Biochemist: The target is a DUF3310 domain-containing protein from Bifidobacterium, possibly just one domain, and the binder is a nanobody.

Target sequence: MNKHWVNDPINSPDHYTRSHPGMECIDLTVDTSFCMGNAIKYLWRYHSKGRPVEDLEKARWYLCRCIERGERIAWTRQQRDMLSRLIGQAETVVDCPEYRVWRGIALGDLDSALYDLDQLIEQEENQ

Starting nanobody: EVQLVESGGGLVQAGGSLRLSCAASGFTVSKNKMTWYRQAPGKEREWVAAISYHGITTYADSVKGRFTISRDNSKNTVYLQMNSLKPEDTAVYYCNVKLLVGSFSLNDYWGQGTQVTVSS

Co-folded model of the target and the binder:
């Protein structure tokens, strides 16, 4: 069931993070670990809740726990489709930290995701 | 077509060194996390070392300080320098990449492996 912005098309990671048509965060986080689910949750919503740096720092905390635990993720088909929408089509289309954070999570490159998340936090602190 | 071809394995005395290579085609090594695994007879495949997209290296505790992962972007190749080898390092070594293919298809790719045998 589509509970998000039905008519807001996904054109890039930046536009996508402010609009998630046809997707619910829970549909991505179900069956993930607690730490990965929370990292995704805070990364999903940080534009929407008025405290973006605080949300990104929470995402960072949980992502660090995933790395410490050596977590490996096997995505379901539905989760892969959702990650595709979050990332977009081309790896070279958008050069922004948020796109690279999602890409790192999807590919299981959590060390790189953490690096890019730190860049995203710095970017939001300078707004 | 995505391909990974490992080489550089062989027989070496304990305390010796080997450098493994993983030549990649069909994707760009420097844009992806590259990982080395190994599998000894009768045992499960074991993670050994990885180099992230941003070049951050990580190692299993059993090889830390002895093995070094690196890459040469001009040759589209990943290396595993193995020093101070022990009989316990005897295994088939594999390189691995996870890729997004097409609009989004998350696939694992493996090489055929290269045998490393460390004699006591």
């Amino acid at each position: 069931m589509n509970k998000h912005w039905v008519n807001d098309p996904i054109n890039s990671p930046d536009h996508y993070t402010r609009s998630h048509p046809g997707m619910e965060c829970i549909d991505l986080t179900v069956d993930t670990s607690f730490c990965m689910g929370n990292a995704i949750k805070y990364l999903w919503r940080y534009h929407s809740k008025g405290r973006p740096v605080e949300d990104l720092e929470k995402a960072r905390w949980y992502l660090c726990r995933c790395i410490e635990r050596g977590e490996r993720i096997a995505w379901t088909r539905q989760q892969r489709d959702m990650l595709s929408r979050l990332i977009g089509q081309a790896e070279t289309v958008v050069d922004c930290p948020e796109y690279r954070v999602w890409r790192g999570i999807a590919l299981g490159d959590l060390d790189s995701a953490l690096y890019d998340l730190d860049q995203l936090i710095e970017q939001e602190e300078n707004q | 077509e995505v391909q990974l071809v490992e080489s550089g394995g062989g027989l070496v005395q304990a305390g010796g060194s080997l450098r493994l290579s993983c030549a990649a085609s069909g994707f760009t090594v420097s844009k992806n996390k590259m990982t080395w695994y190994r599998q000894a007879p009768g045992k499960e495949r074991e993670w050994v070392a990885a180099i992230s997209y941003h070049g951050i290296t990580t190692y299993a505790d059993s090889v830390k300080g002895r093995f070094t992962i690196s890459r040469d972007n001009s040759k589209n190749t990943v290396y595993l320098q193995m020093n101070s080898l022990k009989p316990e390092d005897t295994a088939v070594y594999y390189c691995n990449v996870k890729l997004l293919v097409g609009s989004f298809s998350l696939n694992d790719y493996w090489g055929q492996g290269t045998q490393v045998t460390v004699s006591s």

Where is the site?

Structural biologist: On a mostly helical surface, where the target's Arg80 and Arg103 lie near Leu107 and a run of aspartates. Numbering is sequential along each chain, not by an antibody scheme. All structures and binding effects here are computed, with no experimental test.

Biochemist: Swaps are always in the nanobody, and the best design so far is the parent. What about Ile56Leu, Gly102Phe and Phe104Leu?

Structural biologist: Ile56 in CDR2 rests on target Asp111. In CDR3, Gly102 has no steady partner and Phe104 lies against target Ser84. Predicted binding is greatly reduced, and no reliable pose emerges to explain why.

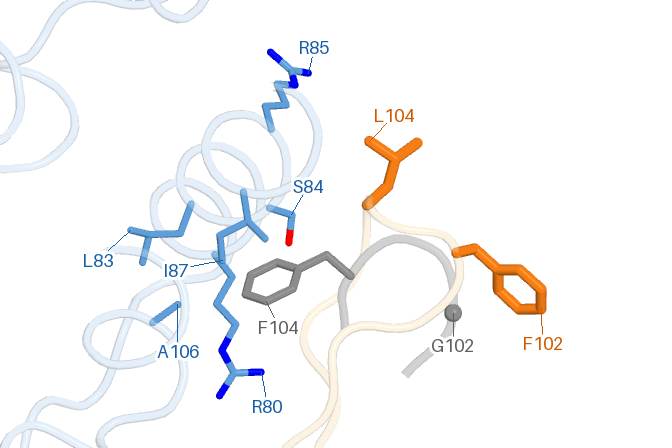
Phe104Leu and Gly102Phe near target Ser84 and Ile87, with old side chains gray, new ones orange and target residues blue. In every panel, a dashed line is a polar contact in that particular model; the text counts only contacts that most of the models share.

Biochemist: And Asn32Gln with Phe104Val?

Structural biologist: Asn32 in CDR1 hydrogen-bonds to target Arg103, while Phe104 covers target Ser84. The modelled interaction gets weaker. Glutamine keeps the bond, but valine only grazes the serine, so it may be too short.

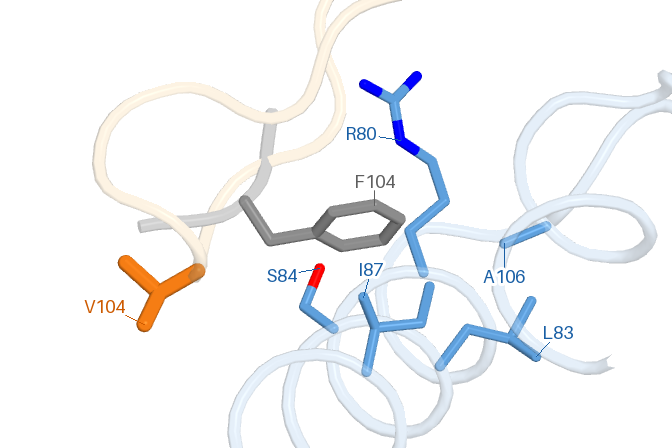
Phe104Val near target Leu83, Ser84 and Ile87.

Biochemist: His54Tyr, Lys98Ile, Leu99Ile and Leu100Gly?

Structural biologist: His54 in CDR2 lies against target Ser112, Tyr115 and Asp116, hydrogen-bonding to the first and last. CDR3's Lys98 and Leu100 press on target Leu107, which Leu99 brushes. The calculation disfavors this design. Tyr54 keeps its contacts, but Gly100 holds nothing, the pose shifts and binder Leu106 leaves target Leu107. Lost hydrophobic packing is a plausible cause.

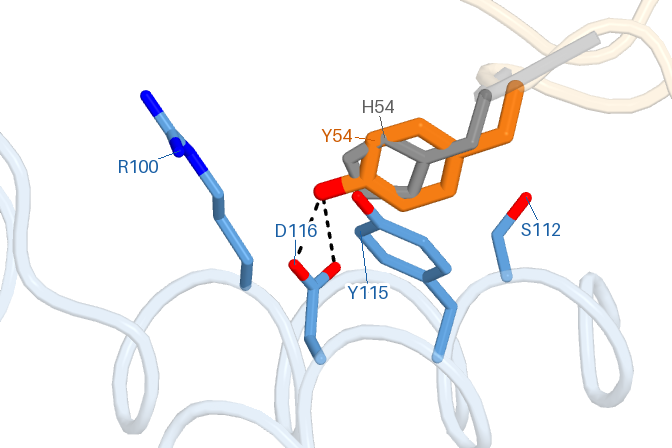
His54Tyr beside target Ser112, Tyr115 and Asp116.

Biochemist: What do Phe104Tyr and Leu106Ile do?

Structural biologist: Phe104 sits on target Ser84. Leu106 meets target Leu107 and Arg80, with a backbone hydrogen bond to the latter. Predicted binding is improved, making this the parent. Tyr104 stays on the serine, while Ile106 loses that bond but adds target Ala106, perhaps fitting the nonpolar patch better.

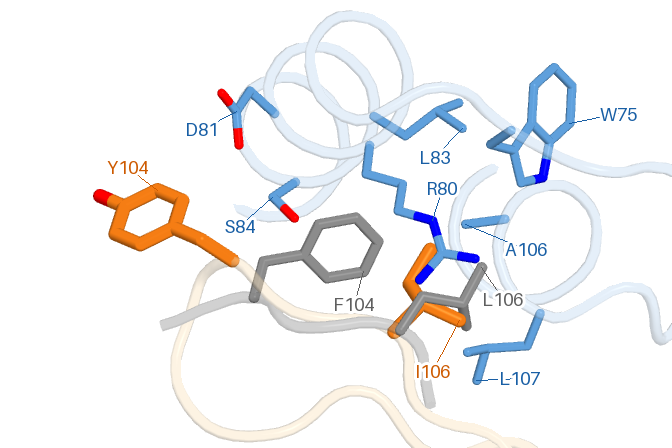
Leu106Ile and Phe104Tyr near target Arg80, Ser84, Ala106 and Leu107.

Biochemist: Next, Lys33Ile, His54Tyr, Lys98Val and Leu99Tyr?

Structural biologist: Lys33 in CDR1 bonds to target Gly108's backbone and leans on Asp109. His54 holds its three partners, and Lys98 and Leu99 skim target Leu107. The modelled interaction gets stronger, and all four carry forward. Ile33 keeps only the packing, Tyr54 matches histidine's contacts, and Val98 settles on the leucine, probably suiting it better than a charged residue. Binder Trp47 and Leu100 gain target Arg72 and Ile87, though Ile106 leaves target Ala106.

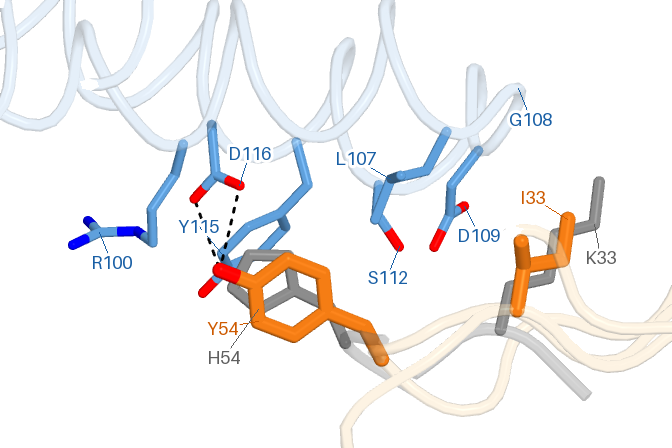
His54Tyr and Lys33Ile near target Asp109, Tyr115 and Asp116.

Biochemist: Lys31Arg, Tyr53Glu, Tyr54Phe and Ser103Leu?

Structural biologist: Lys31's backbone bonds to target Arg103, and Tyr53's to target Asp109 and Ser112. Tyr54 hydrogen-bonds to target Asp116, while Ser103 hardly touches anything. By the model, this is far less likely to bind, with no trustworthy pose. Glutamate near the aspartates and the missing tyrosine hydroxyl are both suspects.

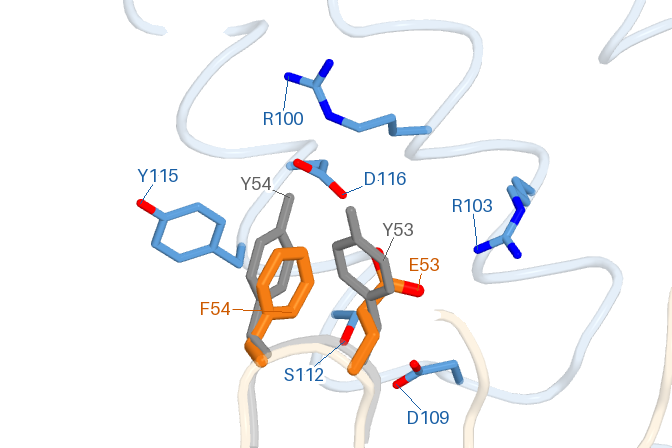
Tyr54Phe and Tyr53Glu laid onto the parent's pose, near target Asp109, Ser112 and Asp116.

Biochemist: How about Val101Thr and Tyr104Lys?

Structural biologist: Val101 has no steady contact, and Tyr104's backbone bonds to target Ser84. Predicted binding is stronger, so both stay. Thr101 remains free, while Lys104 keeps the bond and adds a salt bridge to target Glu91, the likely source of the gain.

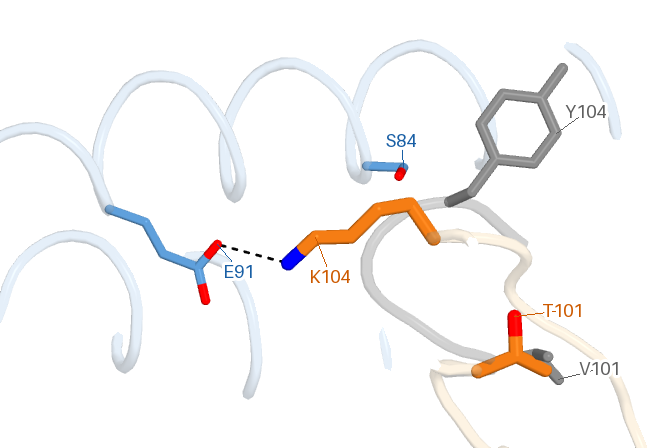
Tyr104Lys and Val101Thr with target Ser84 and Glu91.

Biochemist: Then Tyr99Leu, Lys104Glu and Asn107Tyr?

Structural biologist: Lys104 pairs with target Glu91, while Tyr99 and Asn107 only brush target Leu107 and Arg80. Predicted binding is much weaker. Positions 99 and 107 stay marginal, but the salt bridge disappears, and two glutamates probably repel.

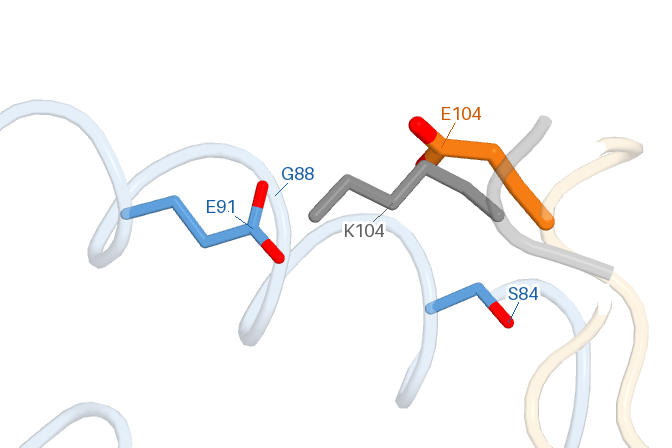
Lys104Glu near target Ser84 and Glu91.

Biochemist: Tyr53Ser, Val98Gln, Leu100Phe and Ile106Leu?

Structural biologist: Tyr53 makes its backbone bonds, Leu100 lightly touches target Ile87 and nearby residues, and Val98 and Ile106 press on target Leu107. The calculation strongly disfavors the combination and cannot place it confidently. Disturbed packing around that leucine is one guess.

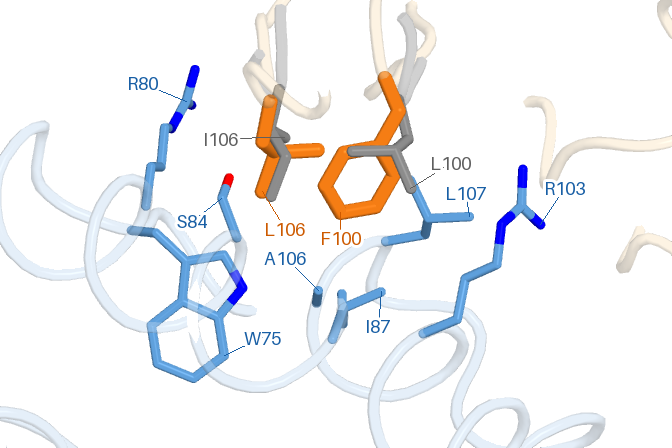
Ile106Leu and Leu100Phe near target Arg80, Ile87 and Leu107.

Biochemist: What of Tyr53Lys, Ser103Asn and Asn107Glu?

Structural biologist: Tyr53 bonds through its backbone to target Asp109 and Ser112, Ser103 is free, and Asn107 grazes target Arg80. This design is favored by the calculation and becomes the parent. Lys53 keeps those bonds and pairs with target Asp116, and Glu107 pairs with target Arg77. The bridges seem to outweigh Lys53's closeness to target Arg100 and Arg103, and the loss of binder Ser52's hydrogen bond.

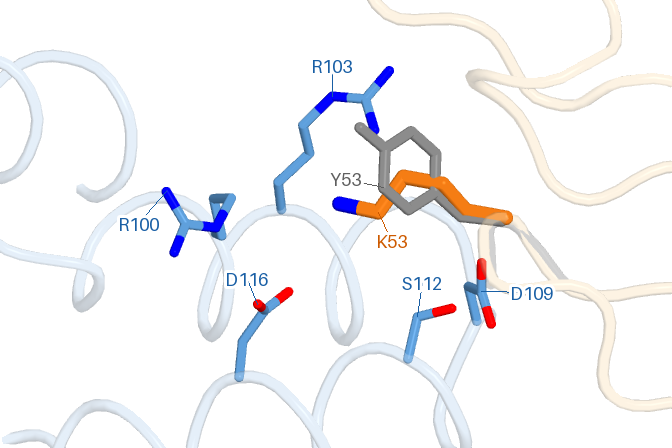
Tyr53Lys among target Arg100, Arg103, Ser112 and Asp116.

Biochemist: Thr58Asp, Leu100Met, Ser105Trp and Asp108Glu?

Structural biologist: Thr58 and Ser105 skim target Asp111 and Arg77. Leu100 rests on target Ile87, and Asp108 forms a salt bridge with target Arg80. Predicted binding drops sharply. The pose is too uncertain to single out a cause.

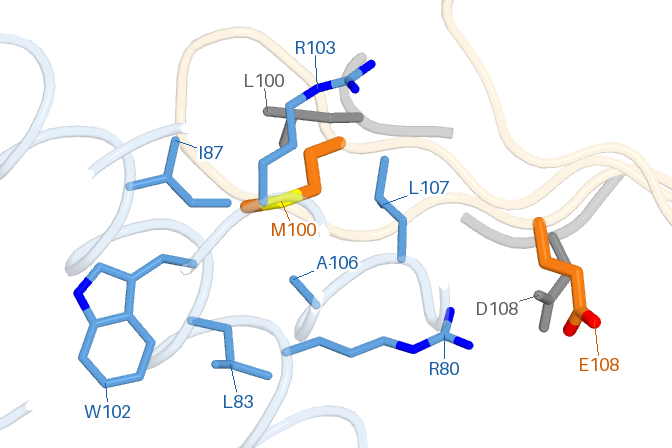
Leu100Met and Asp108Glu laid onto the parent's pose, near target Arg80 and Ile87.

Biochemist: And Ser52Asn with Glu107Ser?

Structural biologist: Ser52 lightly touches target Asp109, Asp111 and Ser112, while Glu107 bridges to target Arg77. The modelled interaction gets much weaker. Asn52 gains hydrogen bonds to target Asp109 and Ser112, but the bridge goes, as does a backbone bond each from binder Lys31 and Lys53. The new bonds apparently cannot compensate.

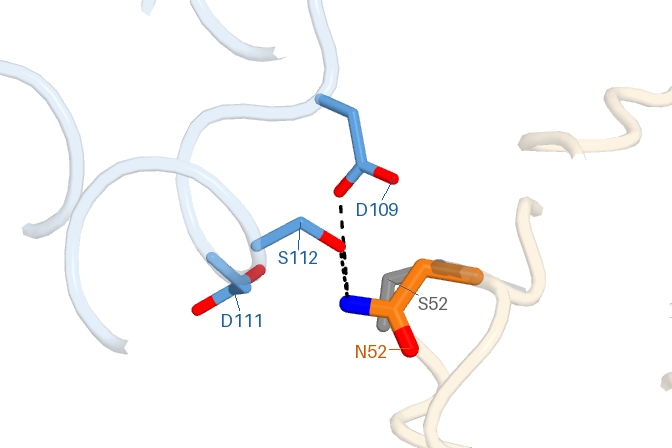
Ser52Asn beside target Asp109, Asp111 and Ser112.

Biochemist: Ile33Val, Lys53Arg and Val98Arg?

Structural biologist: Ile33 leans on target Asp109, Lys53 pairs with target Asp116, and Val98 meets target Leu107. The design is far less likely to bind, by the model. Arg53 loses the bridge and backbone bonds, and CDR1 lets go of target Arg103. Although Arg98 gains hydrogen bonds, both new arginines sit near target arginines, suggesting repulsion.

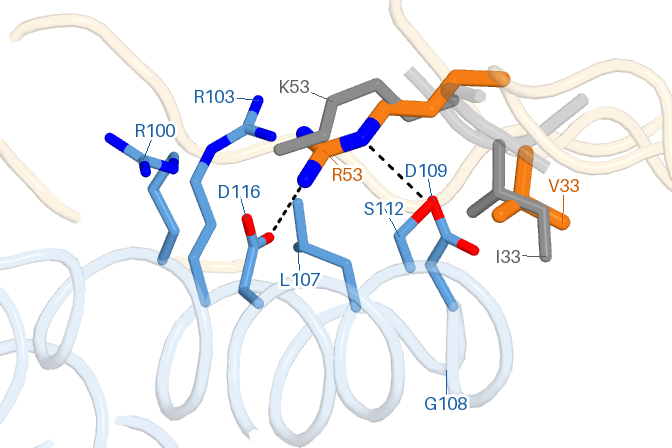
Lys53Arg and Ile33Val near target Arg103, Asp109 and Asp116.

Biochemist: Ile56Thr, Ile106Ala and Asp108Glu?

Structural biologist: Ile56 rests on target Asp111, Ile106 lies against target Arg80 and Leu107, and Asp108 pairs with that arginine. Predicted binding is greatly reduced, without a dependable pose. Shrinking both isoleucines could remove needed packing, though the longer acid may also matter.

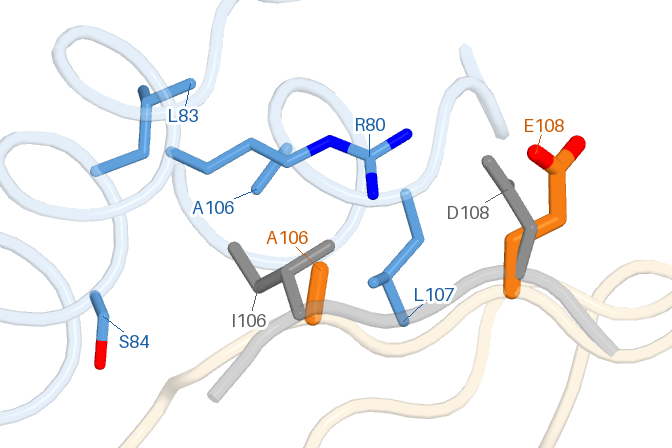
Ile106Ala and Asp108Glu laid onto the parent's pose, near target Arg80 and Leu107.

Biochemist: What happens with Lys31Tyr and Ile33Thr?

Structural biologist: Lys31's backbone holds target Arg103, and Ile33 sits on target Asp109. The calculation heavily disfavors the pair. Tyr31 keeps its bond and Thr33 adds one to the aspartate, though binder Ile106 slips off target Leu107. These contacts hardly explain so large a drop.

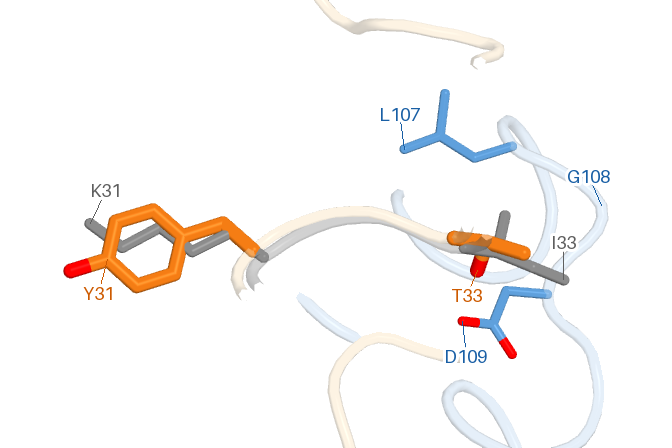
Ile33Thr and Lys31Tyr near target Leu107, Gly108 and Asp109.

Biochemist: Tyr54Asp and Lys104His?

Structural biologist: Tyr54 spans target Ser112, Tyr115 and Asp116, and Lys104 bridges to target Glu91. Predicted binding is far weaker, and the placement is unreliable. Aspartate would face another acid, and histidine is shorter than lysine and mostly neutral, so either could hurt.

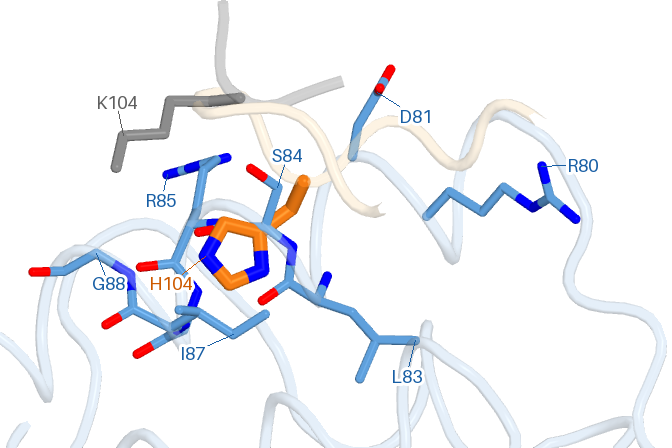
Lys104His laid onto the parent's pose, near target Ser84 and Ile87.

Biochemist: Ile33Tyr, Lys53Tyr, Tyr54Gly and Val98Ile?

Structural biologist: Ile33 and Val98 touch target Asp109 and Leu107, while Lys53 and Tyr54 both engage target Asp116. The modelled interaction weakens greatly. Tyr33 and Ile98 still pack, but Tyr53 makes no salt bridge and Gly54 only grazes target Ser112. Losing CDR2's grip probably accounts for it.

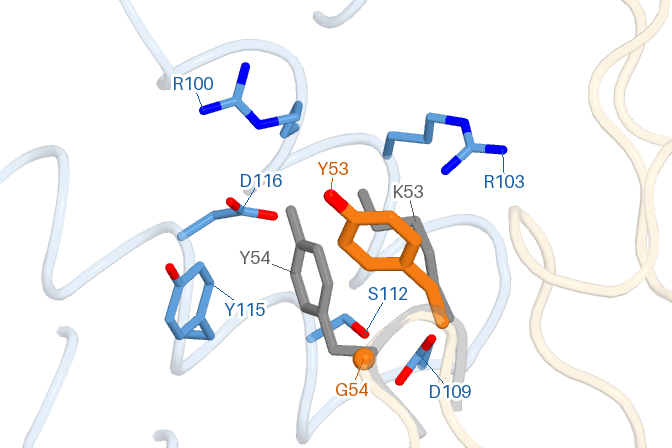
Lys53Tyr and Tyr54Gly near target Ser112, Tyr115 and Asp116.

Biochemist: Which design comes out best?

Structural biologist: The parent formed by Tyr53Lys, Ser103Asn and Asn107Glu. It also carries Lys33Ile, His54Tyr, Lys98Val, Leu99Tyr, Val101Thr, Tyr104Lys and Leu106Ile. Its predicted binding is much stronger than the start's, and its interface is modelled with confidence.

Final nanobody: EVQLVESGGGLVQAGGSLRLSCAASGFTVSKNIMTWYRQAPGKEREWVAAISKYGITTYADSVKGRFTISRDNSKNTVYLQMNSLKPEDTAVYYCNVVYLTGNKSIEDYWGQGTQVTVSS

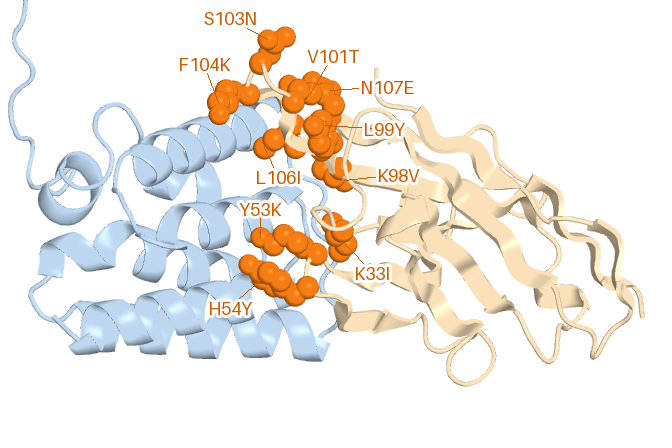
The final complex, with the target pale blue, the binder pale orange and side chains that differ from the start as orange spheres.

Biochemist: So what does this target want?

Structural biologist: The predictions favor matched charges around a nonpolar center. Binder lysines at 53 and 104 meet target Asp116 and Glu91, and binder acids at 107 and 108 meet target Arg77 and Arg80. Aliphatic side chains at 98, 100 and 106 cover target Leu107 and Ile87. A hydrogen-bonding ring at 54 lies against target Tyr115 and Asp116, isoleucines at 33 and 56 rest on target Asp109 and Asp111, and binder Lys31 and Asn32 hold target Arg103.

Since swaps come in groups, each one's share is an inference. Still, the predictions argue against acids at binder 53, 54 or 104, arginines at 53 or 98, shrinking 54, 100 or 106 to glycine or alanine, and giving up established contacts for a new hydrogen bond.